# A nanobody against a bacterial ASCH domain-containing protein

Target sequence: MPQFNFKKQFAPAVESGKKRQTIRAKRKDGRNPHVGDTLYLFVGLRTKGCRRLGEAICKEVHQITIDYTGINVDGEWLLTVAKNELARADGFNDYYEMKDFFRKEHGLPFEGLLYKW

Starting nanobody, numbered sequentially like the target: QVKLEESGGGLVQAGRSLRLSCAASEHLSRLKSMGWFRQAPGKERESVAVIVNSGGRTSYADSVKGRFTISRDNAKKTLYLQMNSLKPEDTAVYYCAAKSRENLFQASWGQGTQVTVSS

Computed backbone of the complex, before any changes:
Amino acid sequence: MPQFNFKKQFAPAVESGKKRQTIRAKRKDGRNPHVGDTLYLFVGLRTKGCRRLGEAICKEVHQITIDYTGINVDGEWLLTVAKNELARADGFNDYYEMKDFFRKEHGLPFEGLLYKW
Amino acid sequence: QVKLEESGGGLVQAGRSLRLSCAASEHLSRLKSMGWFRQAPGKERESVAVIVNSGGRTSYADSVKGRFTISRDNAKKTLYLQMNSLKPEDTAVYYCAAKSRENLFQASWGQGTQVTVSS
């Protein structure tokens, strides 16, 4: 049962449906969510403040890298407009805010999966 | 894995032009995307211009938009970067990169070509 925990800053957008995607590292066991899976969305997971934000059906799963060269989805570097659109869909103001977030939280290069619901 | 080799770098005066070339070991249609990247001393490598194989759509860093043009010649298996109205701030090592359909996570990189723009 795929559970996605969100930082507080993203919870309102996830709950309202404005944020309908997330980017996650691949699991070490290779058991990543697939298209068609029900995704369970939380804030504060494994804390007393745990709150369910909702559920959704996974509609898309893409390979994604974020690094010093930009954003690459399924082997294609995103164009300038598409980078900013992806960043806004992920809950950021623009690509540079998103890049800085991933650099601080995960380090660059980052390799993972982009889920959309 | 595609091999990439850049050429065309050098020392030029501000306001002048250079054209960079990137020779690929395979037909460009077999690549998902290609791009030009640059790294100035003490700075992170940054994207300069990218081209998507599907449809040939291009994108440019704001700092070079209107001055630089990415293009390709499939018959010659070559990617180009036309750099006009060069500024000292464009001084960097320029790299060509490509992603193949076979490995979506790992890019192939050239060894780079130095561009130095004097005032």

Every structure and binding effect described here is a computed prediction, with no measurement behind it.

## S33V, S59F and L104V

We begin with three nanobody mutations. Ser33, in CDR1, hydrogen bonds to the backbone of target Gly75 and Trp77. Ser59, in CDR2, lies against target Leu79 and hydrogen bonds to Thr80, while Leu104, in CDR3, touches target Asp74 and Gly75.

The design ranks lower, with no reliable binding pose, so we keep the starting sequence. Replacing the serines removes their hydroxyls, which may cost hydrogen bonds, though the shorter side chain at 104 could also matter.

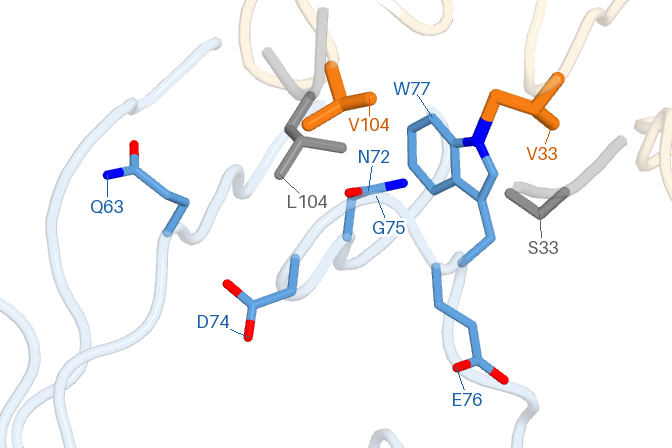
L104V and S33V near target Asp74, Gly75, Glu76 and Trp77, with old side chains gray, new ones orange and target residues blue. These views use one predicted model apiece and draw its polar contacts as dashes; the description keeps to bonds found in a majority of the models.

## K99R and F105Y

Both mutations are in CDR3. Lys99 hydrogen bonds to target Thr65 and rests against Asn72, Gly75 and Trp77. Phe105 covers target Lys26, Gln63, Thr65 and Glu111.

The modelled interaction gets stronger, and this becomes the working design. Arg99 keeps the packing, though here without the Thr65 bond. Tyr105 retains the ring's contacts and adds a hydrogen bond to the backbone of target Gly112. A hydroxyl anchoring an already well-placed ring is a plausible explanation, but we cannot separate its effect from the arginine's.

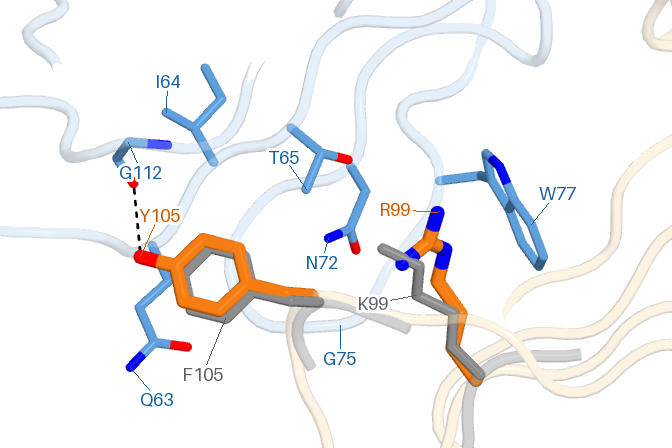
F105Y and K99R with target Gln63, Thr65, Asn72, Trp77 and Gly112.

## S59T and Y105N

Next, Ser59, against target Leu79, gains a methyl group. Tyr105, which spans the target patch from Lys26 to Gly112, becomes asparagine.

We expect a weaker binder and leave both mutations behind. Thr59 still touches Leu79. Asn105 hydrogen bonds to target Gln63 and touches Glu111, but gives up the rest of the patch. That new bond probably cannot repay the loss of a broad aromatic surface.

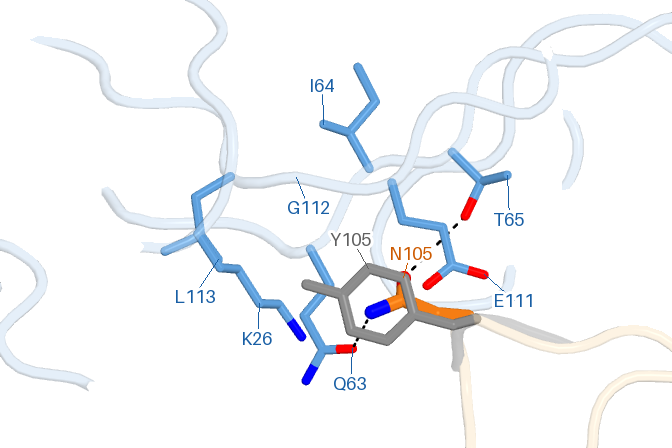
Y105N with target Lys26, Gln63, Thr65, Glu111 and Gly112.

## S59R and L104P

Here arginine replaces Ser59, beside target Leu79. Proline replaces Leu104, which in the working design touches target Gln63 and Asp74 and hydrogen bonds through its backbone to Asn72.

This pair ranks far lower and yields no trustworthy pose. Proline lacks an amide hydrogen and restricts the backbone, so it may distort CDR3 just ahead of Tyr105. A long, charged arginine may also sit poorly against a leucine.

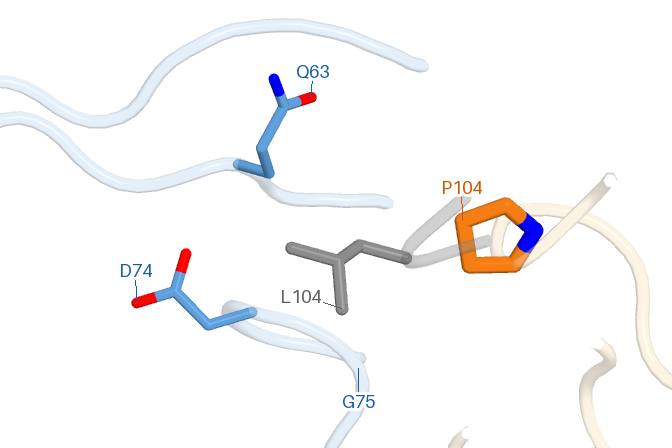
L104P with target Gln63, Asp74 and Gly75.

## R57Y and L104P

Now the same proline, replacing the leucine beside target Gln63 and Asp74, comes with tyrosine in place of CDR2's Arg57, which leans on target Leu79.

The modelled interaction gets much weaker, and the pose is again uncertain. Since the last two designs share L104P, proline is the natural suspect, although it is never tested alone.

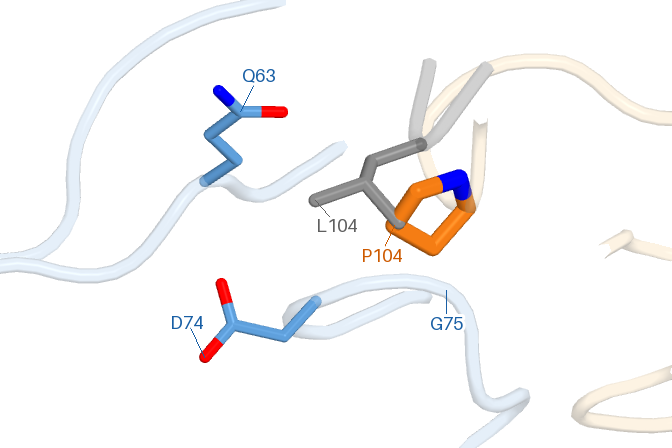
L104P laid onto the earlier design's pose, with target Gln63, Asp74 and Gly75.

## M34F and T58R

These positions lie at the edge of the interface. Met34, in CDR1, only grazes target Trp77, and Thr58, in CDR2, only grazes target Leu79.

The design ranks lower, so neither mutation stays. Phe34 still hardly reaches Trp77, and Arg58 finds no lasting partner. Elsewhere, hydrogen bonds from nanobody Lys32, Ser33 and Leu104 disappear, suggesting that the larger side chains disturb the loops indirectly.

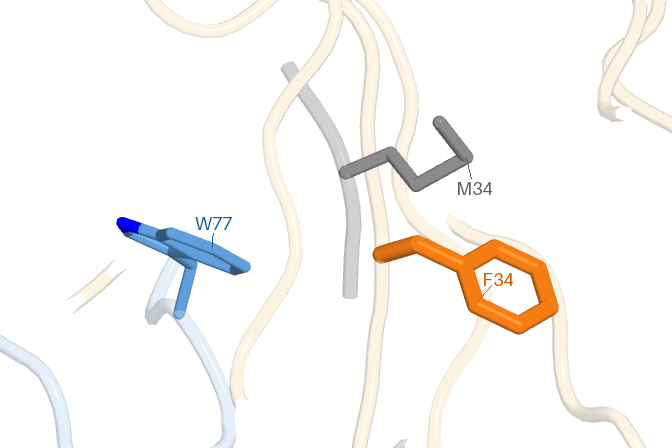
M34F with target Trp77.

## S33M, T58K and R99K

Ser33, bonded to the backbone of target Gly75 and Trp77, becomes methionine. Thr58, at the fringe of target Leu79, becomes lysine. Arg99, against target Asn72, Gly75 and Trp77, returns to lysine.

This is expected to be a much weaker binder, and it has no dependable pose. The starting nanobody docks with Lys99, so that reversion alone seems an unlikely explanation. Methionine at 33 removes a hydroxyl and may crowd the target's loop.

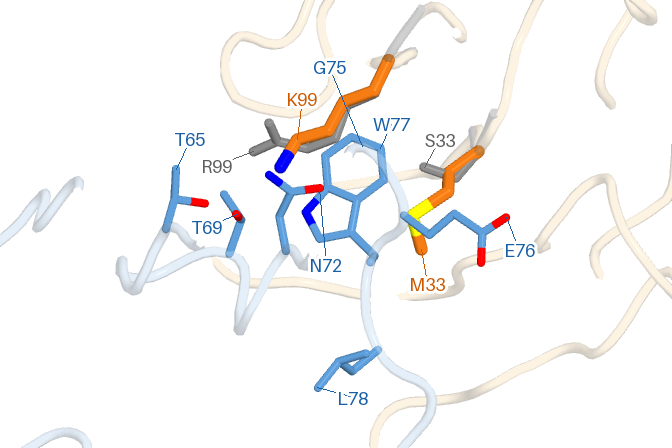
R99K and S33M laid onto the earlier design's pose, with target Thr65, Asn72, Gly75, Glu76 and Trp77.

## R99K and Y105Q

The same reversion of Arg99, beside target Trp77, now accompanies glutamine in place of Tyr105, whose ring covers target Gln63, Thr65 and their neighbours.

The ranking drops sharply, and no convincing pose emerges. Glutamine can form hydrogen bonds, but as with asparagine, we may be seeing the cost of losing the ring.

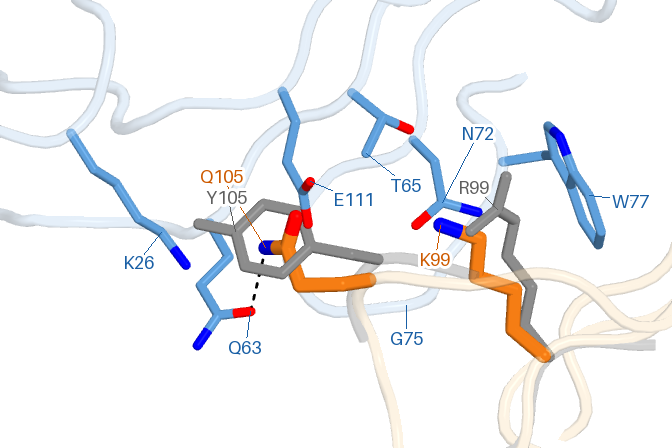
Y105Q and R99K with target Lys26, Gln63, Thr65, Asn72, Trp77 and Glu111.

## A97F and Y105V

Ala97, at the base of CDR3, sits against target Trp77 and becomes phenylalanine. Tyr105, reaching across to target Gly112, becomes valine.

The modelled interaction gets far weaker, leaving the pose unresolved. Phenylalanine may take up space that Trp77 needs, while valine is probably too short to cover the tyrosine's patch. Either could be responsible.

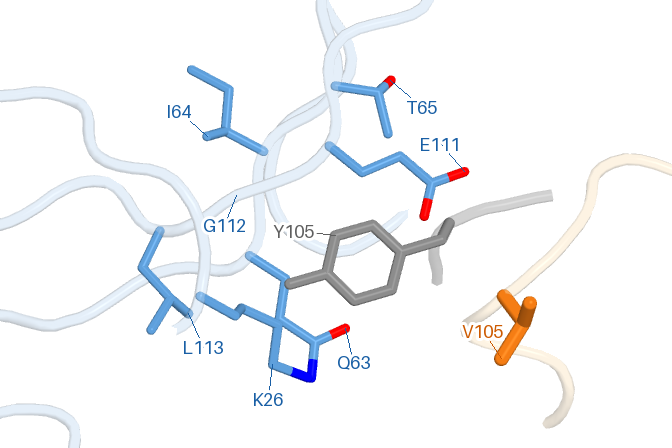
Y105V laid onto the earlier design's pose, with target Lys26, Gln63, Thr65, Glu111 and Gly112.

## S29D and A107D

This design introduces two negative charges. Ser29, in CDR1, has no persistent contact with the target, while Ala107, in CDR3, touches target Trp77.

It ranks higher and becomes the working design. Asp29 makes no lasting contact either, and Asp107 sits near target Asp67, where we would expect repulsion. Elsewhere, nanobody Arg57 gains a salt bridge to target Glu76, and CDR2 packs more extensively as Lys32 loses contacts. That shift might help, but the same bridge appears in the lower-ranked S59T and Y105N design, so the contacts leave this gain unexplained.

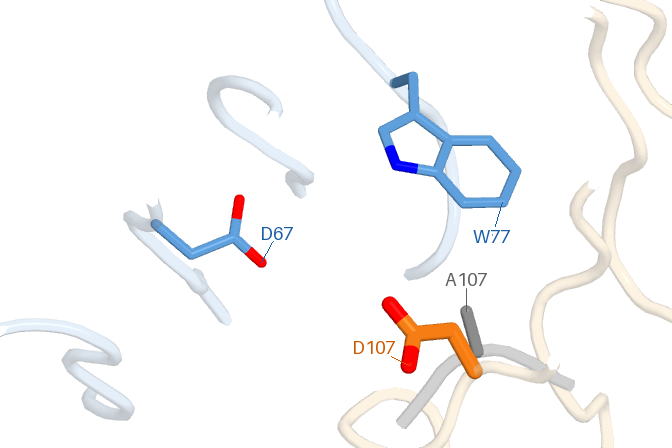
A107D with target Asp67 and Trp77.

## S33R and A97M

Two small residues now grow longer. Ser33 hydrogen bonds to the backbone of target Gly75, and Ala97 lies against target Trp77.

We expect a far weaker binder, with no well-defined pose, and keep the working design. Both positions face the same stretch of target, so crowding is a reasonable guess.

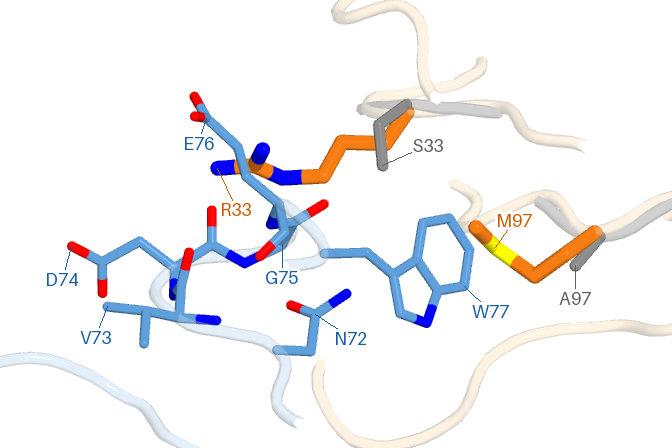
S33R and A97M laid onto the earlier design's pose, with target Asp74, Gly75, Glu76 and Trp77.

## R99Q and L104R

Arg99 now hydrogen bonds to target Thr65, besides touching Asn72, Gly75 and Trp77, and it becomes glutamine. Leu104, against target Gln63, Asp74 and Gly75, becomes arginine.

The result ranks far lower, and its placement is unreliable. We might imagine the new arginine pairing with Asp74, but nothing here supports that. Losing the leucine's compact packing, or the reach and charge at 99, could be the cause.

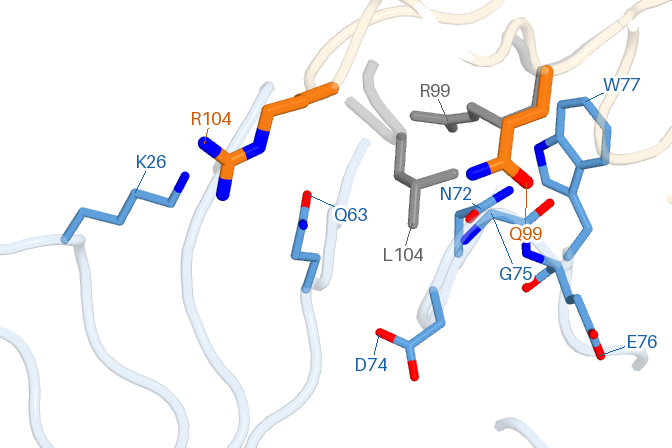
R99Q and L104R laid onto the earlier design's pose, with target Gln63, Asn72, Asp74, Gly75 and Trp77.

## L31F, S100F and Q106K

Leu31 in CDR1 and Ser100 in CDR3 become phenylalanines, and Gln106 in CDR3 becomes lysine. None of the old residues touches the target consistently.

The modelled interaction gets stronger, and all three mutations join the working design. The new side chains make no lasting target contacts either, although nanobody Asp107 now packs against target Trp77. Perhaps the loops are better supported, but the contacts offer no direct explanation.

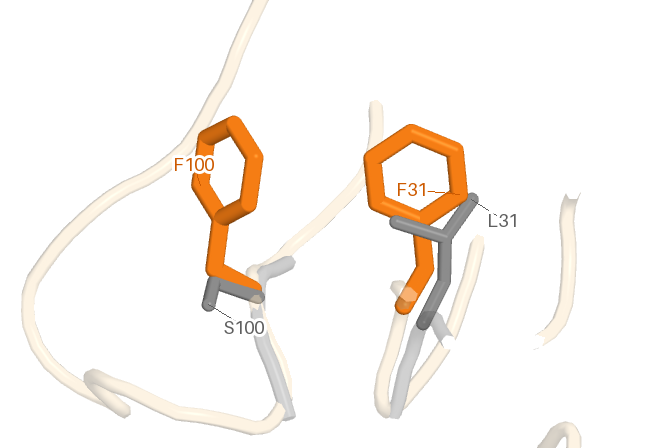
L31F and S100F, with no target residue close enough to be drawn.

## R57K, R99K and Y105R

Lysines replace Arg57, which forms a salt bridge with target Glu76, and Arg99, which bonds to target Thr65. Arginine replaces Tyr105, whose hydrogen bond goes to target Gly112.

This design is expected to be a much weaker binder, and no credible pose is found. The lysines preserve charge, making the lost ring the likelier cause. Arg105 could meet target Glu111, but it would also bring positive charge near target Lys26.

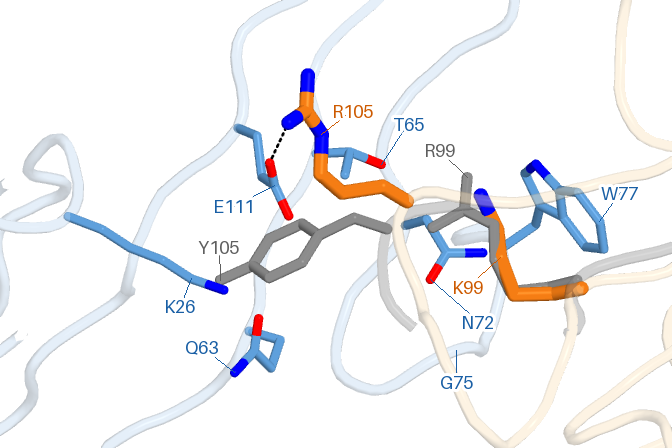
Y105R and R99K with target Lys26, Gln63, Thr65, Asn72, Trp77 and Glu111.

## V52T and Y105D

Val52, in CDR2, rests against target Glu76 and becomes the similarly shaped but polar threonine. Tyr105, lying across target Lys26, Thr65 and Glu111, becomes aspartate.

Down goes the ranking, by a wide margin, and the pose is in doubt. Aspartate removes the ring and may be repelled by Glu111, though a contribution from Thr52 remains possible.

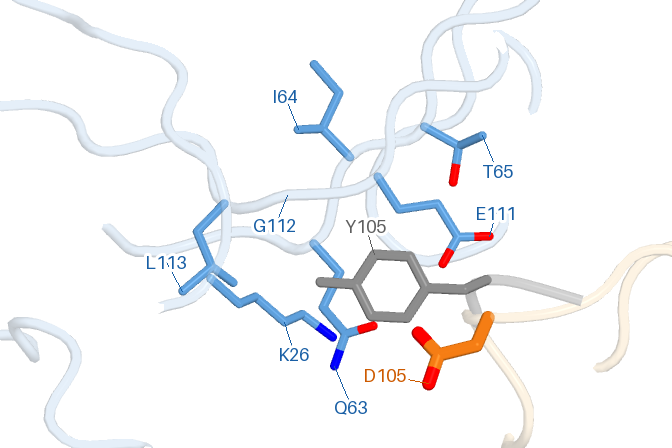
Y105D with target Lys26, Gln63, Thr65, Glu111 and Gly112.

## L104K and Y105H

These neighbours change together. Leu104 packs against target Gln63, Asp74 and Gly75, and Tyr105 extends to the backbone of target Gly112.

The modelled interaction gets much weaker, without a secure pose. Histidine is aromatic, but smaller and more polar than tyrosine, so it may cover the patch poorly. Lysine may also be a poor substitute for leucine's branched, nonpolar surface.

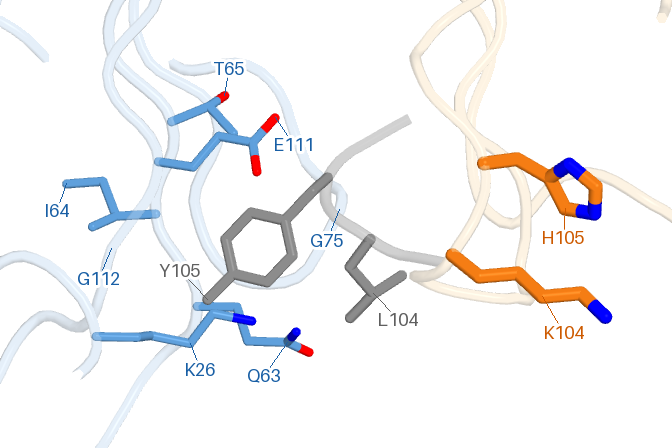
Y105H and L104K laid onto the earlier design's pose, with target Lys26, Gln63, Gly75, Glu111 and Gly112.

## A97Y and R99S

Ala97 and Arg99 both touch target Trp77, with the arginine also reaching Thr65, Asn72 and Gly75. They become tyrosine and serine, respectively.

The design ranks far lower and cannot be placed with confidence, so the working design stands. Tyrosine may crowd Trp77, while serine is probably too short to keep the arginine's contacts.

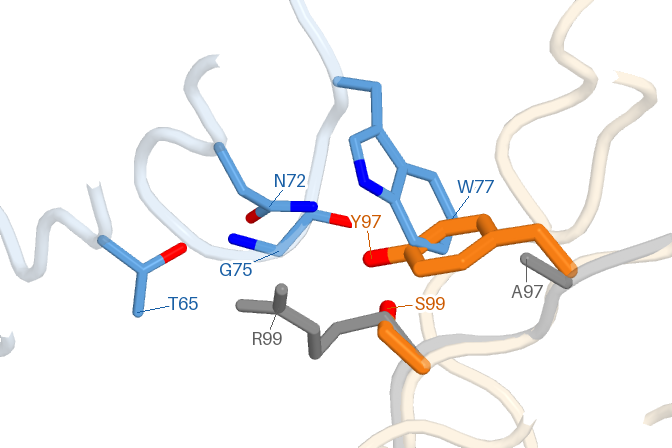
R99S and A97Y laid onto the earlier design's pose, with target Thr65, Asn72, Gly75 and Trp77.

## What this target wants from a binder

The best design carries S29D, L31F, K99R, S100F, F105Y, Q106K and A107D. It ranks far higher than the starting nanobody, and its predicted interface is moderately confident.

Final sequence: QVKLEESGGGLVQAGRSLRLSCAASEHLDRFKSMGWFRQAPGKERESVAVIVNSGGRTSYADSVKGRFTISRDNAKKTLYLQMNSLKPEDTAVYYCAARFRENLYKDSWGQGTQVTVSS

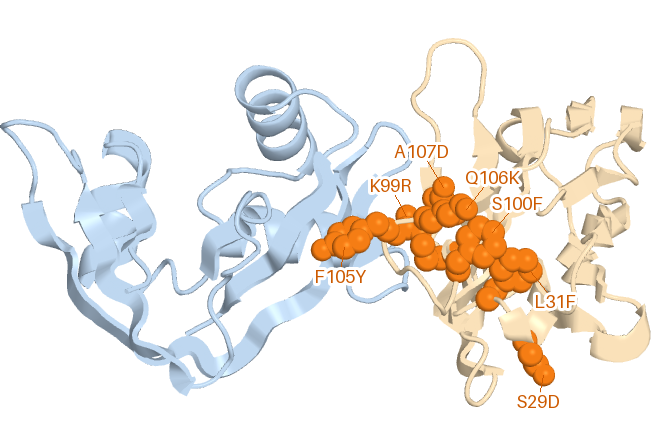
The whole final complex, with the target pale blue, the nanobody pale orange and side chains that differ from the start as orange spheres.

The predictions favor a large aromatic residue at nanobody position 105, with tyrosine covering target Lys26, Gln63, Thr65 and Glu111 and bonding to Gly112. Around target Gly75 and Trp77, they favor small Ser33 and Ala97, a long, positive Arg99 and a nonpolar Leu104. Nanobody Val52 and Arg57 meet target Glu76, and Ser59 meets Leu79. The framework also takes part, with Phe37 on target Trp77, Trp109 on target Thr69, and Glu44 paired with target Lys99.

Asp29, Phe31, Phe100, Lys106 and Asp107 are carried along in favorable combinations, without a clear individual role. The predictions argue against bulk at 33 or 97, short side chains at 99, proline or positive charge at 104, and small or charged residues at 105. Because every design changes several residues at once, each of these preferences remains an inference.